The target is a MazG-like NTP pyrophosphohydrolase domain-containing protein from Methanopyri, possibly a single domain of it: MRSQILGLKGLLPRKDRAVEVSTGARLVEEAIEVRNAVRSGNREALIEELGDLLIEVEAFLTAHDIDLEEIVERQRTKQRELGQMEG

The starting design is a 93-residue minibinder: SEEEELKKKAKKLGKEDLEDIKSGKFKSSGEDIKVAAGVVIVLAFSLDDELFEEAYKLAQESVNEKAENEEIKKLALILLGVAGIVHEENKNQ

Folding the sequences together gives this model.
């Protein structure tokens, strides 16, 4: 089954919780659910909550007009620099 | 407020998870990376710079050393980047 995480219909974060989306509170709430799923060993819950977390990531990026590709590139650069410095 | 309660919860849970990761409780391949990334996001909201920096470095090292799947690695990198942005945004409020 294909993931619908970043392929969701481009939902806009203009609901009751738009502030919590833009501050990252929604992200934190879902990250807590991911940790709970990991600790419980419940794989179905883990897959579901990871999906929900990615939905909130997309909503956060949309609320801030952030390009996902730029985030990935910056993190790859940091990883290369850390590997070079650490030896 | 609900935000303040979430910040307190995030700090408590993130600190517990960070200590468990450091002590070796989550040594499953791939799962420790997901846990570390999740802890970083949780701590980004707590405004505790010291805990956030420690969690961030642990997650970076895990991704660099142990990522077995390119999709999981990309996911972890996305989560690390987003956590950094959340942390900076909350510091500037």
């Amino acid at each position: 089954m294909r993931s619908q995480i970043l392929g969701l219909k481009g939902l806009l974060p203009r609901k009751d919780r738009a502030v919590e989306v833009s501050t990252g509170a929604r992200l934190v709430e879902e990250a807590i659910e991911v940790r709970n799923a990991v600790r419980s060993g419940n794989r179905e819950a883990l897959i579901e909550e990871l999906g929900d977390l990615l939905i909130e990531v997309e909503a956060f990026l949309t609320a801030h007009d952030i390009d996902l590709e730029e985030i990935v590139e910056r993190q790859r650069t940091k990883q290369r620099e850390l590997g070079q410095m650490e030896g | 407020s609900e935000e303040e309660e979430l910040k307190k919860k995030a700090k408590k849970l993130g600190k517990e998870d960070l200590e468990d990761i450091k002590s070796g409780k989550f040594k499953s391949s791939g799962e420790d990376i997901k846990v570390a990334a999740g802890v970083v996001i949780v701590l980004a909201f707590s405004l505790d710079d010291e805990l956030f920096e420690e969690a961030y470095k642990l997650a970076q090292e895990s991704v660099n050393e142990k990522a077995e799947n390119e999709e999981i690695k990309k996911l972890a990198l996305i989560l690390l980047g987003v956590a950094g942005i959340v942390h900076e945004e909350n510091k500037n409020q």

The site is mostly helical. Binder helix 1 lies along target Val28, Ile32, Arg35 and Arg39, while helix 3 meets target Gln75 and Leu82. Helix 4 covers a hydrophobic target surface that includes Leu53, Phe60 and Leu68. All structures and effects on binding here are computed rather than measured.

## Leu79 to Thr

Leu79, in binder helix 4, rests against target Leu53. With Thr in its place, the predicted association deteriorates. Thr79 only grazes target Val57, and is probably too short and polar for this hydrophobic patch.

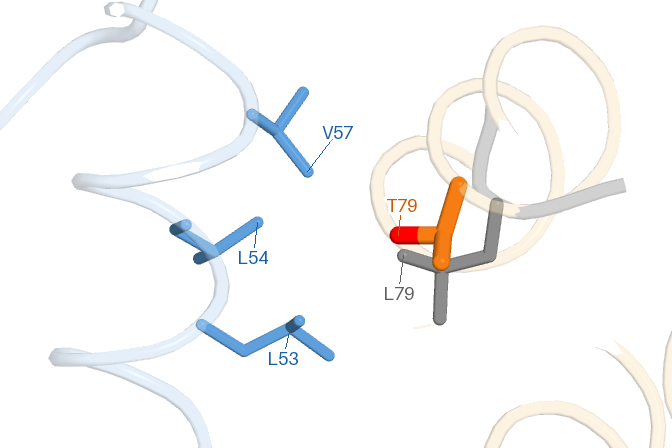
Leu79 to Thr, with the old side chain gray, the new one orange, and target Leu53, Leu54 and Val57 blue. These views use one predicted model apiece and draw its polar contacts as dashes; the text counts only contacts that most of the models share.

## Val82 to Ala

Binder Val82, a turn further along, sits against target Phe60. Trimming it to Ala weakens predicted affinity. Ala82 only brushes target Leu27, Phe60 and Ile71, and helix 4 loses neighboring contacts. New packing by helix 2 apparently fails to compensate.

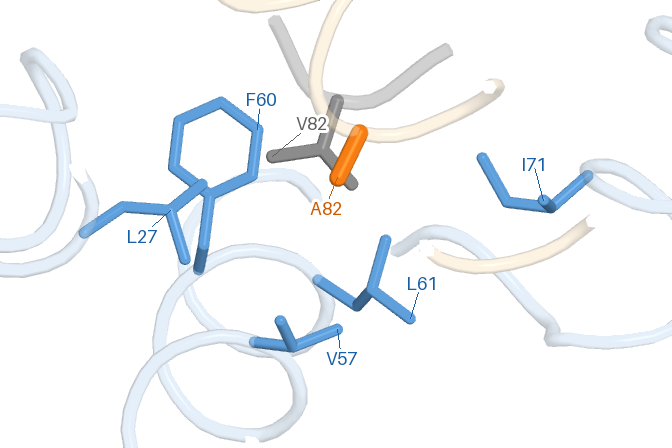
Val82 to Ala, near target Leu27, Phe60 and Ile71.

## Asp17 to Asn, Leu80 to Arg

Asp17 in binder helix 1 forms salt bridges with target Arg35 and Arg39, while Leu80 in helix 4 skims target Gln75. Relative to the best design so far, this mutant's modelled binding deteriorates sharply. No reliable complex emerges. Removing an acid beside the arginines is a plausible cause, but either mutation could contribute.

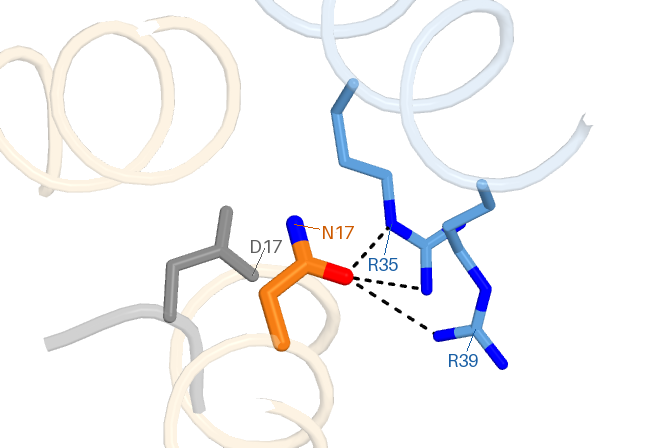
Asp17 to Asn, with target Arg35 and Arg39.

## Val35 to Thr, Leu79 to Arg

Val35 in binder helix 2 has no lasting target contact, and binder Leu79 touches target Leu53. Introduce both mutations and what you get is a large decline in predicted binding. Thr35 remains unengaged, Arg79 lies against target Leu54, and binder Val82 leaves target Phe60. A charge among leucines is probably costly, though its effect is not isolated.

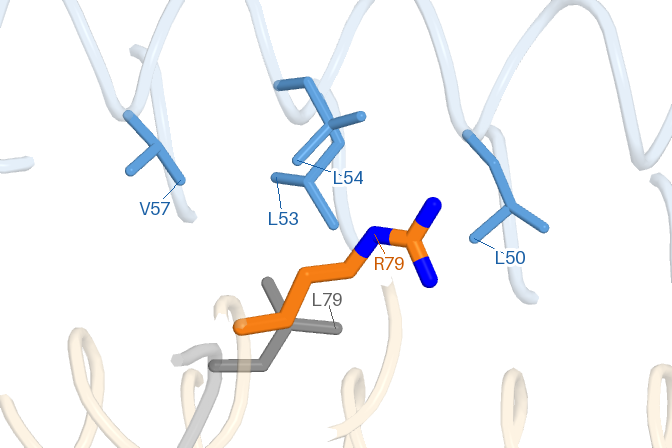
Leu79 to Arg, among target Leu50, Leu53, Leu54 and Val57.

## Gly81 to Leu, Asn90 to Ile

In binder helix 4, Gly81 lightly touches target Ile71 and Gln75, and Asn90 just reaches target Thr23. With both replaced, the computed association deteriorates greatly. The binder cannot be placed reliably. Leu81 may crowd a closely approaching target helix, but Ile90 could also be responsible.

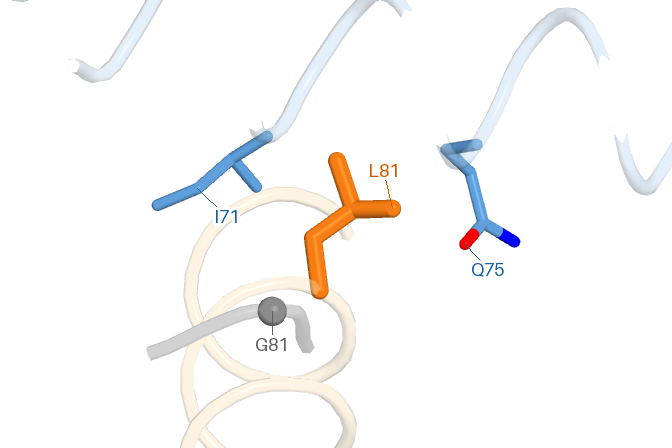
Gly81 to Leu, with target Ile71 and Gln75.

## Asp17 to Ser, Leu77 to Phe

Binder Asp17 pairs with the target arginines, and Leu77 in helix 4 lies across target Gln75, Arg76 and Gln79. These mutations weaken predicted affinity severely. There is no dependable structure to inspect, though Ser cannot supply the charge that the salt bridges need.

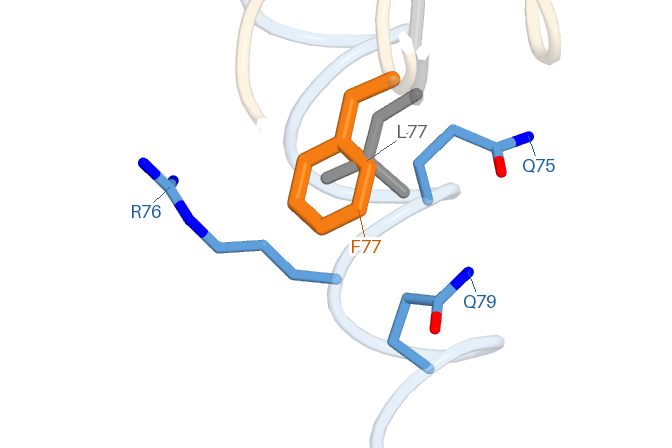
Leu77 to Phe, with target Gln75, Arg76 and Gln79.

## Ala44 to Ile, Tyr56 to Glu

Ala44 in binder helix 2 makes no consistent contact, and Tyr56 in helix 3 hydrogen-bonds to target Gln75. Relative to the best design so far, modelled binding improves, and both mutations carry forward.

Ile44 nestles against target Ala31, Ile32 and Arg35, while Glu56 forms a salt bridge with target Lys78. Binder Ile33 and Leu43 also gain packing, on target Val38 and Leu53 respectively. Fuller hydrophobic contact, the new charge pair, or both could explain the gain.

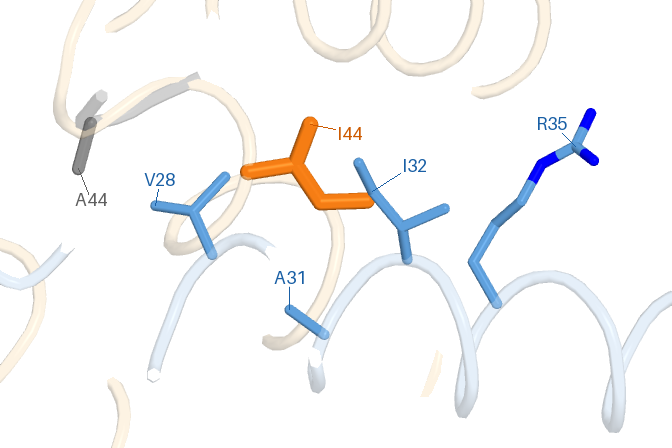
Ala44 to Ile, with the old binder laid onto the new pose, near target Ala31, Ile32 and Arg35.

## Val63 to Ala

Val63 in binder helix 3 makes glancing contact with target Gln79. Introduce Ala and the result is a decline in predicted binding. Ala63 has no persistent target contact, so even light coverage at this edge may be useful.

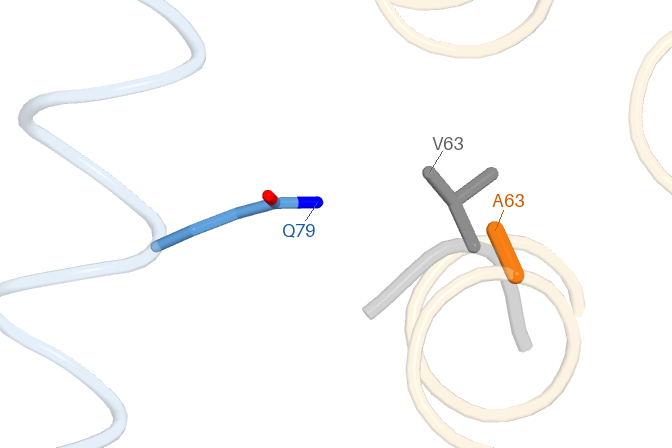
Val63 to Ala, with target Gln79.

## Leu43 to Ile, Ile44 to Lys

In binder helix 2, Leu43 contacts target Leu27, Ala31 and Leu53, and Ile44 contacts target Ala31, Ile32 and Arg35. With these mutations, the modelled association deteriorates. Ile43 keeps its partners and adds target Val28, but Lys44 gives up its packing and sits close to target Arg35. Repulsion and lost hydrophobic contact are likely causes, although the mutations are not separated.

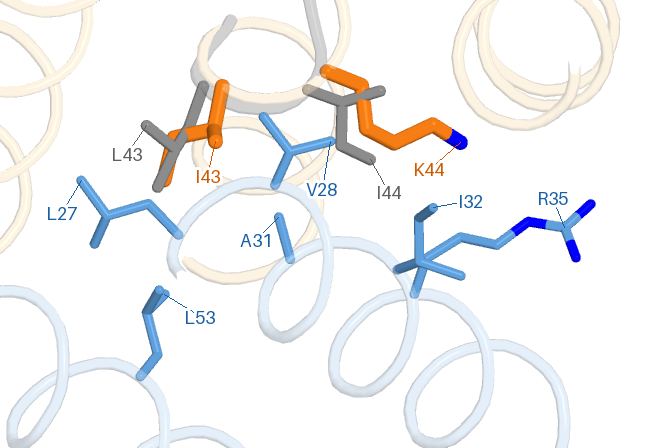
Leu43 to Ile and Ile44 to Lys, near target Leu27, Ala31, Ile32, Arg35 and Leu53.

## Ser28 to Ala

Ser28 lies in a binder loop, without stable target contact. Changing it to Ala improves predicted affinity, and the mutation is kept. Ala28 only brushes target Val38, while binder Val40 loses target Arg35. The contacts do not readily explain the gain.

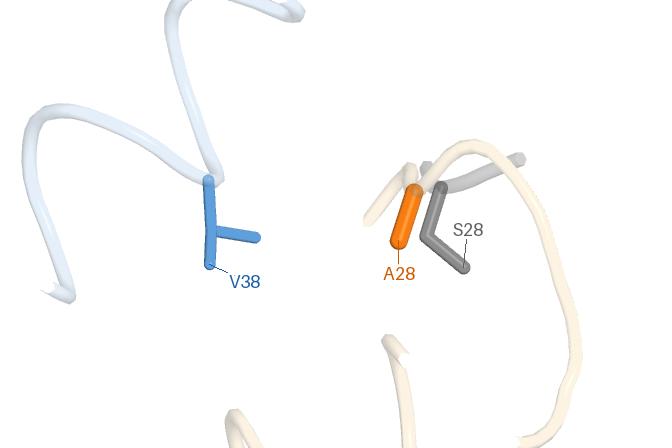
Ser28 to Ala, with target Val38.

## Glu16 to Val, Leu77 to Phe

Glu16 in binder helix 1 forms a salt bridge with target Arg35, and binder Leu77 touches target Gln75, Arg76 and Gln79. Against the best design so far, computed binding is about unchanged, and neither mutation is kept. Val16 loses the bridge, while Phe77 retains the same partners. That bridge may be dispensable, unless Phe77 offsets its loss.

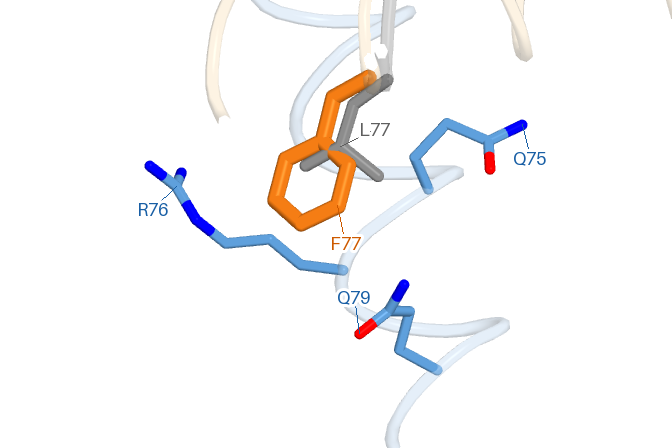
Leu77 to Phe, beside target Gln75, Arg76 and Gln79.

## Ile33 to Tyr, Gln60 to Trp

Ile33 in binder helix 2 rests on target Val38 and Leu46. Gln60 in helix 3 skims target Gln75, Lys78, Gln79 and Leu82. Introduce both aromatics and predicted binding declines. Trp60 settles more firmly onto those neighbors, but Tyr33 keeps only faint contact with target Val38. The loss at position 33 may outweigh the added packing.

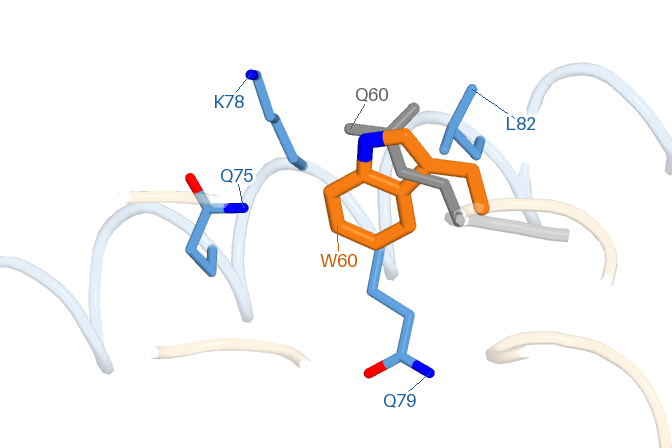
Gln60 to Trp, with target Gln75, Lys78, Gln79 and Leu82.

## Ala36 to Leu, Asn64 to Lys

Ala36 in binder helix 2 has no regular target partner, and Asn64 in helix 3 grazes target Gln79 and Gly83. With these mutations, the predicted association improves, and both carry forward.

Leu36 reaches target Leu50. Lys64 lies along target Gln79 and Leu82, making a backbone hydrogen bond with the former, and binder Gln60 also gains hydrogen bonding to that glutamine. The longer side chains probably close gaps, but neither can take sole credit.

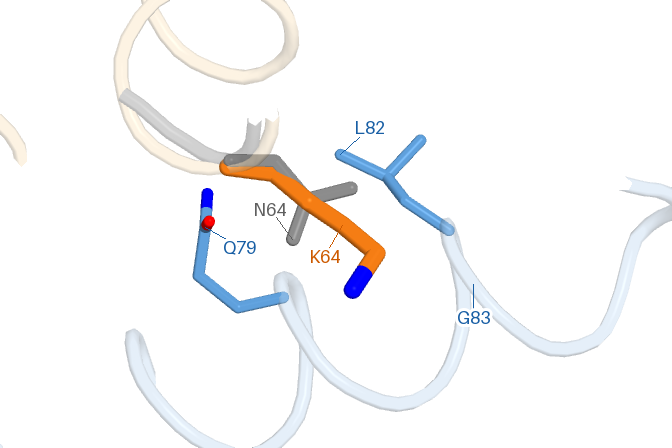
Asn64 to Lys, with target Gln79, Leu82 and Gly83.

## Asp17 to Asn

Binder Asp17 still bridges target Arg35 and Arg39. Changing it alone to Asn greatly weakens predicted affinity. Asn17 touches and hydrogen-bonds to target Arg35, but the salt bridges vanish, and binder Leu36 and Lys64 lose contacts. Because Asn is nearly the same shape as Asp, the negative charge is probably what matters.

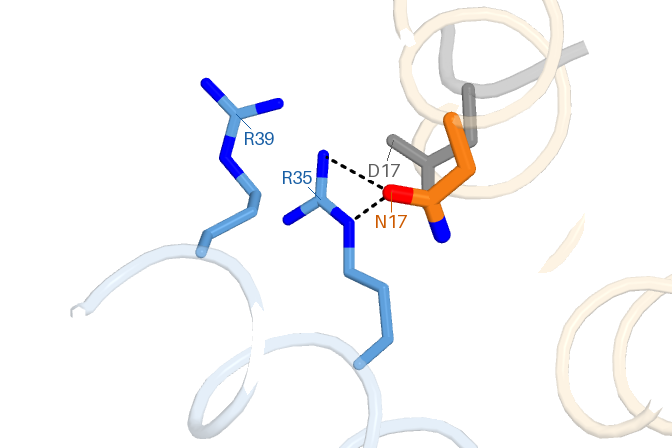
Asp17 to Asn, beside target Arg35 and Arg39.

## Asp20 to Glu, Ile33 to Thr

Asp20 in binder helix 1 pairs with target Arg39, and binder Ile33 contacts target Val38 and Leu46. Relative to the best design so far, modelled binding stays about level, and the mutant is not kept. Glu20 preserves the salt bridge, and Thr33 holds target Val38 but loses target Leu46. Retaining the charge and the branched shape may be enough, perhaps helped by a new hydrogen bond from binder Glu89 to target His64.

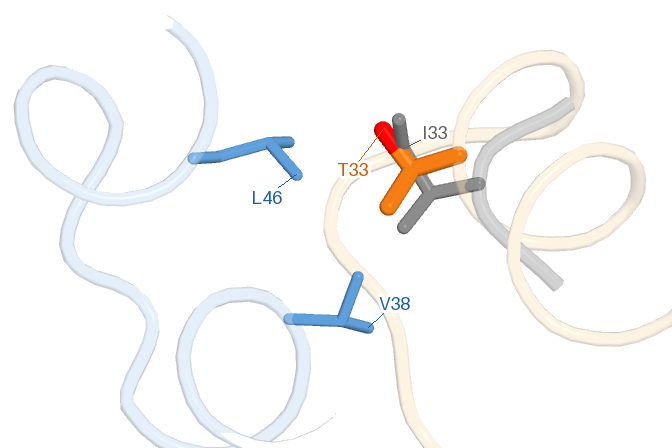
Ile33 to Thr, with target Val38 and Leu46.

## Asp17 to Glu, Ile78 to Phe

Binder Asp17 engages the target arginines, while Ile78 in helix 4 sits on target Leu68 and Val72. Introduce the larger residues and you get a decline in expected binding.

Glu17 keeps the salt bridges, and Phe78 reaches target Ile5, Val57, Leu61, Leu68 and Ile71. Other contacts rearrange, with binder Leu36 leaving target Leu50 and binder Leu43 leaving target Leu27. The extra size at either position may shift the fit.

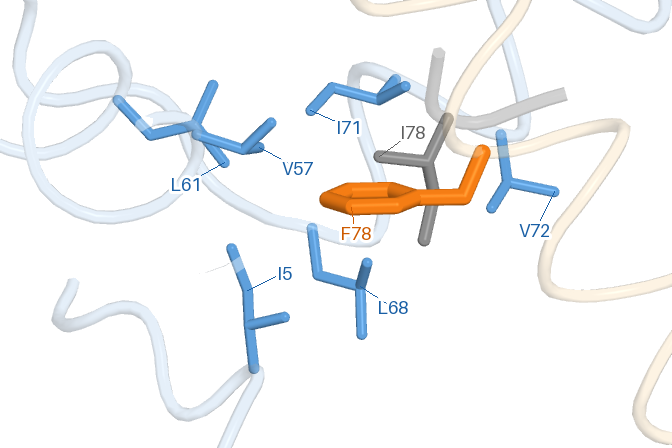
Ile78 to Phe, among target Val57, Leu61, Leu68, Ile71 and Val72.

## Leu13 to Arg, Leu43 to Tyr

Leu13 in binder helix 1 leans on target Arg35, and binder Leu43 on target Leu27, Ala31 and Leu53. The mutations weaken predicted affinity sharply. Arg13 hardly meets target Arg35, Tyr43 loses target Leu53, and helix 1 sheds other packing. Charge repulsion and a bulky, partly polar ring on a hydrophobic patch are both plausible causes.

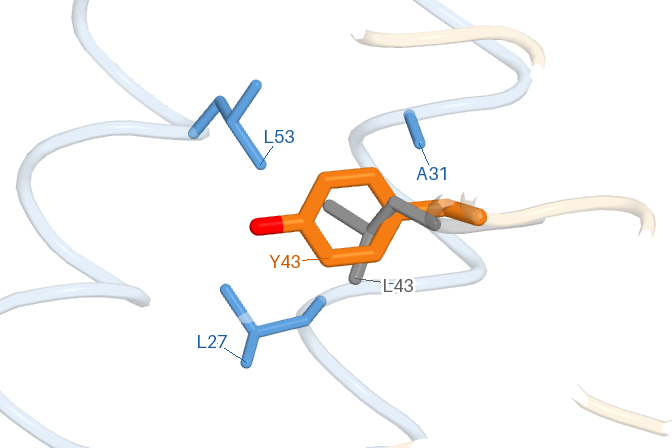
Leu43 to Tyr, with target Leu27, Ala31 and Leu53.

## The resulting design

The best design overall carries Ser28 to Ala, Ala36 to Leu, Ala44 to Ile, Tyr56 to Glu and Asn64 to Lys. Its predicted binding is far better than that of the starting design, and its interface is modelled with confidence.

Its sequence is: SEEEELKKKAKKLGKEDLEDIKSGKFKASGEDIKVLAGVVIVLIFSLDDELFEEAEKLAQESVKEKAENEEIKKLALILLGVAGIVHEENKNQ

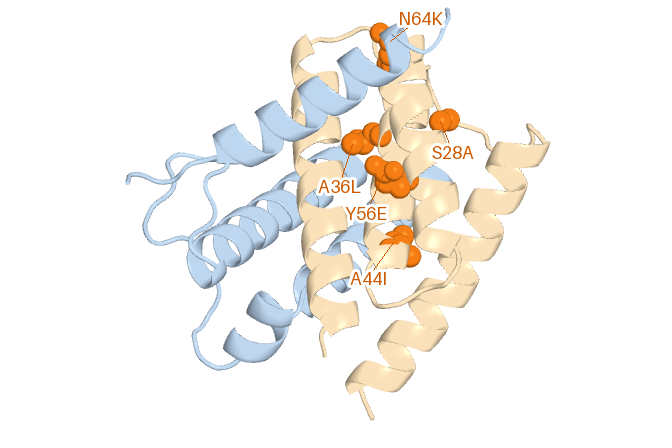
The whole final complex, with the target pale blue, the binder pale orange and the changed side chains as orange spheres.

## What the target wants

The predictions favor negative charge facing target Arg35 and Arg39, above all Asp at binder position 17. Position 20 appears to accept either acid, and Glu16 seems less important. Mutants that put a positive residue nearby, at position 13 or 44, fare worse, though each carries another change.

On the hydrophobic surface, they favor aliphatic binder residues: Leu36, Leu43 and Ile44 in helix 2, and Ile78, Leu79 and Val82 in helix 4. Ala is preferred to Ser at loop position 28. Along target Lys78, Gln79 and Leu82, the favored binder combination is Glu56 for a salt bridge, Gln60 for hydrogen bonding, and Val63 and Lys64 for packing.

The predictions argue against shrinking binder positions 63, 79 or 82, or making 79 polar. Extra bulk at 33, 43, 78 or 81 also looks risky, although that evidence comes only from paired mutations.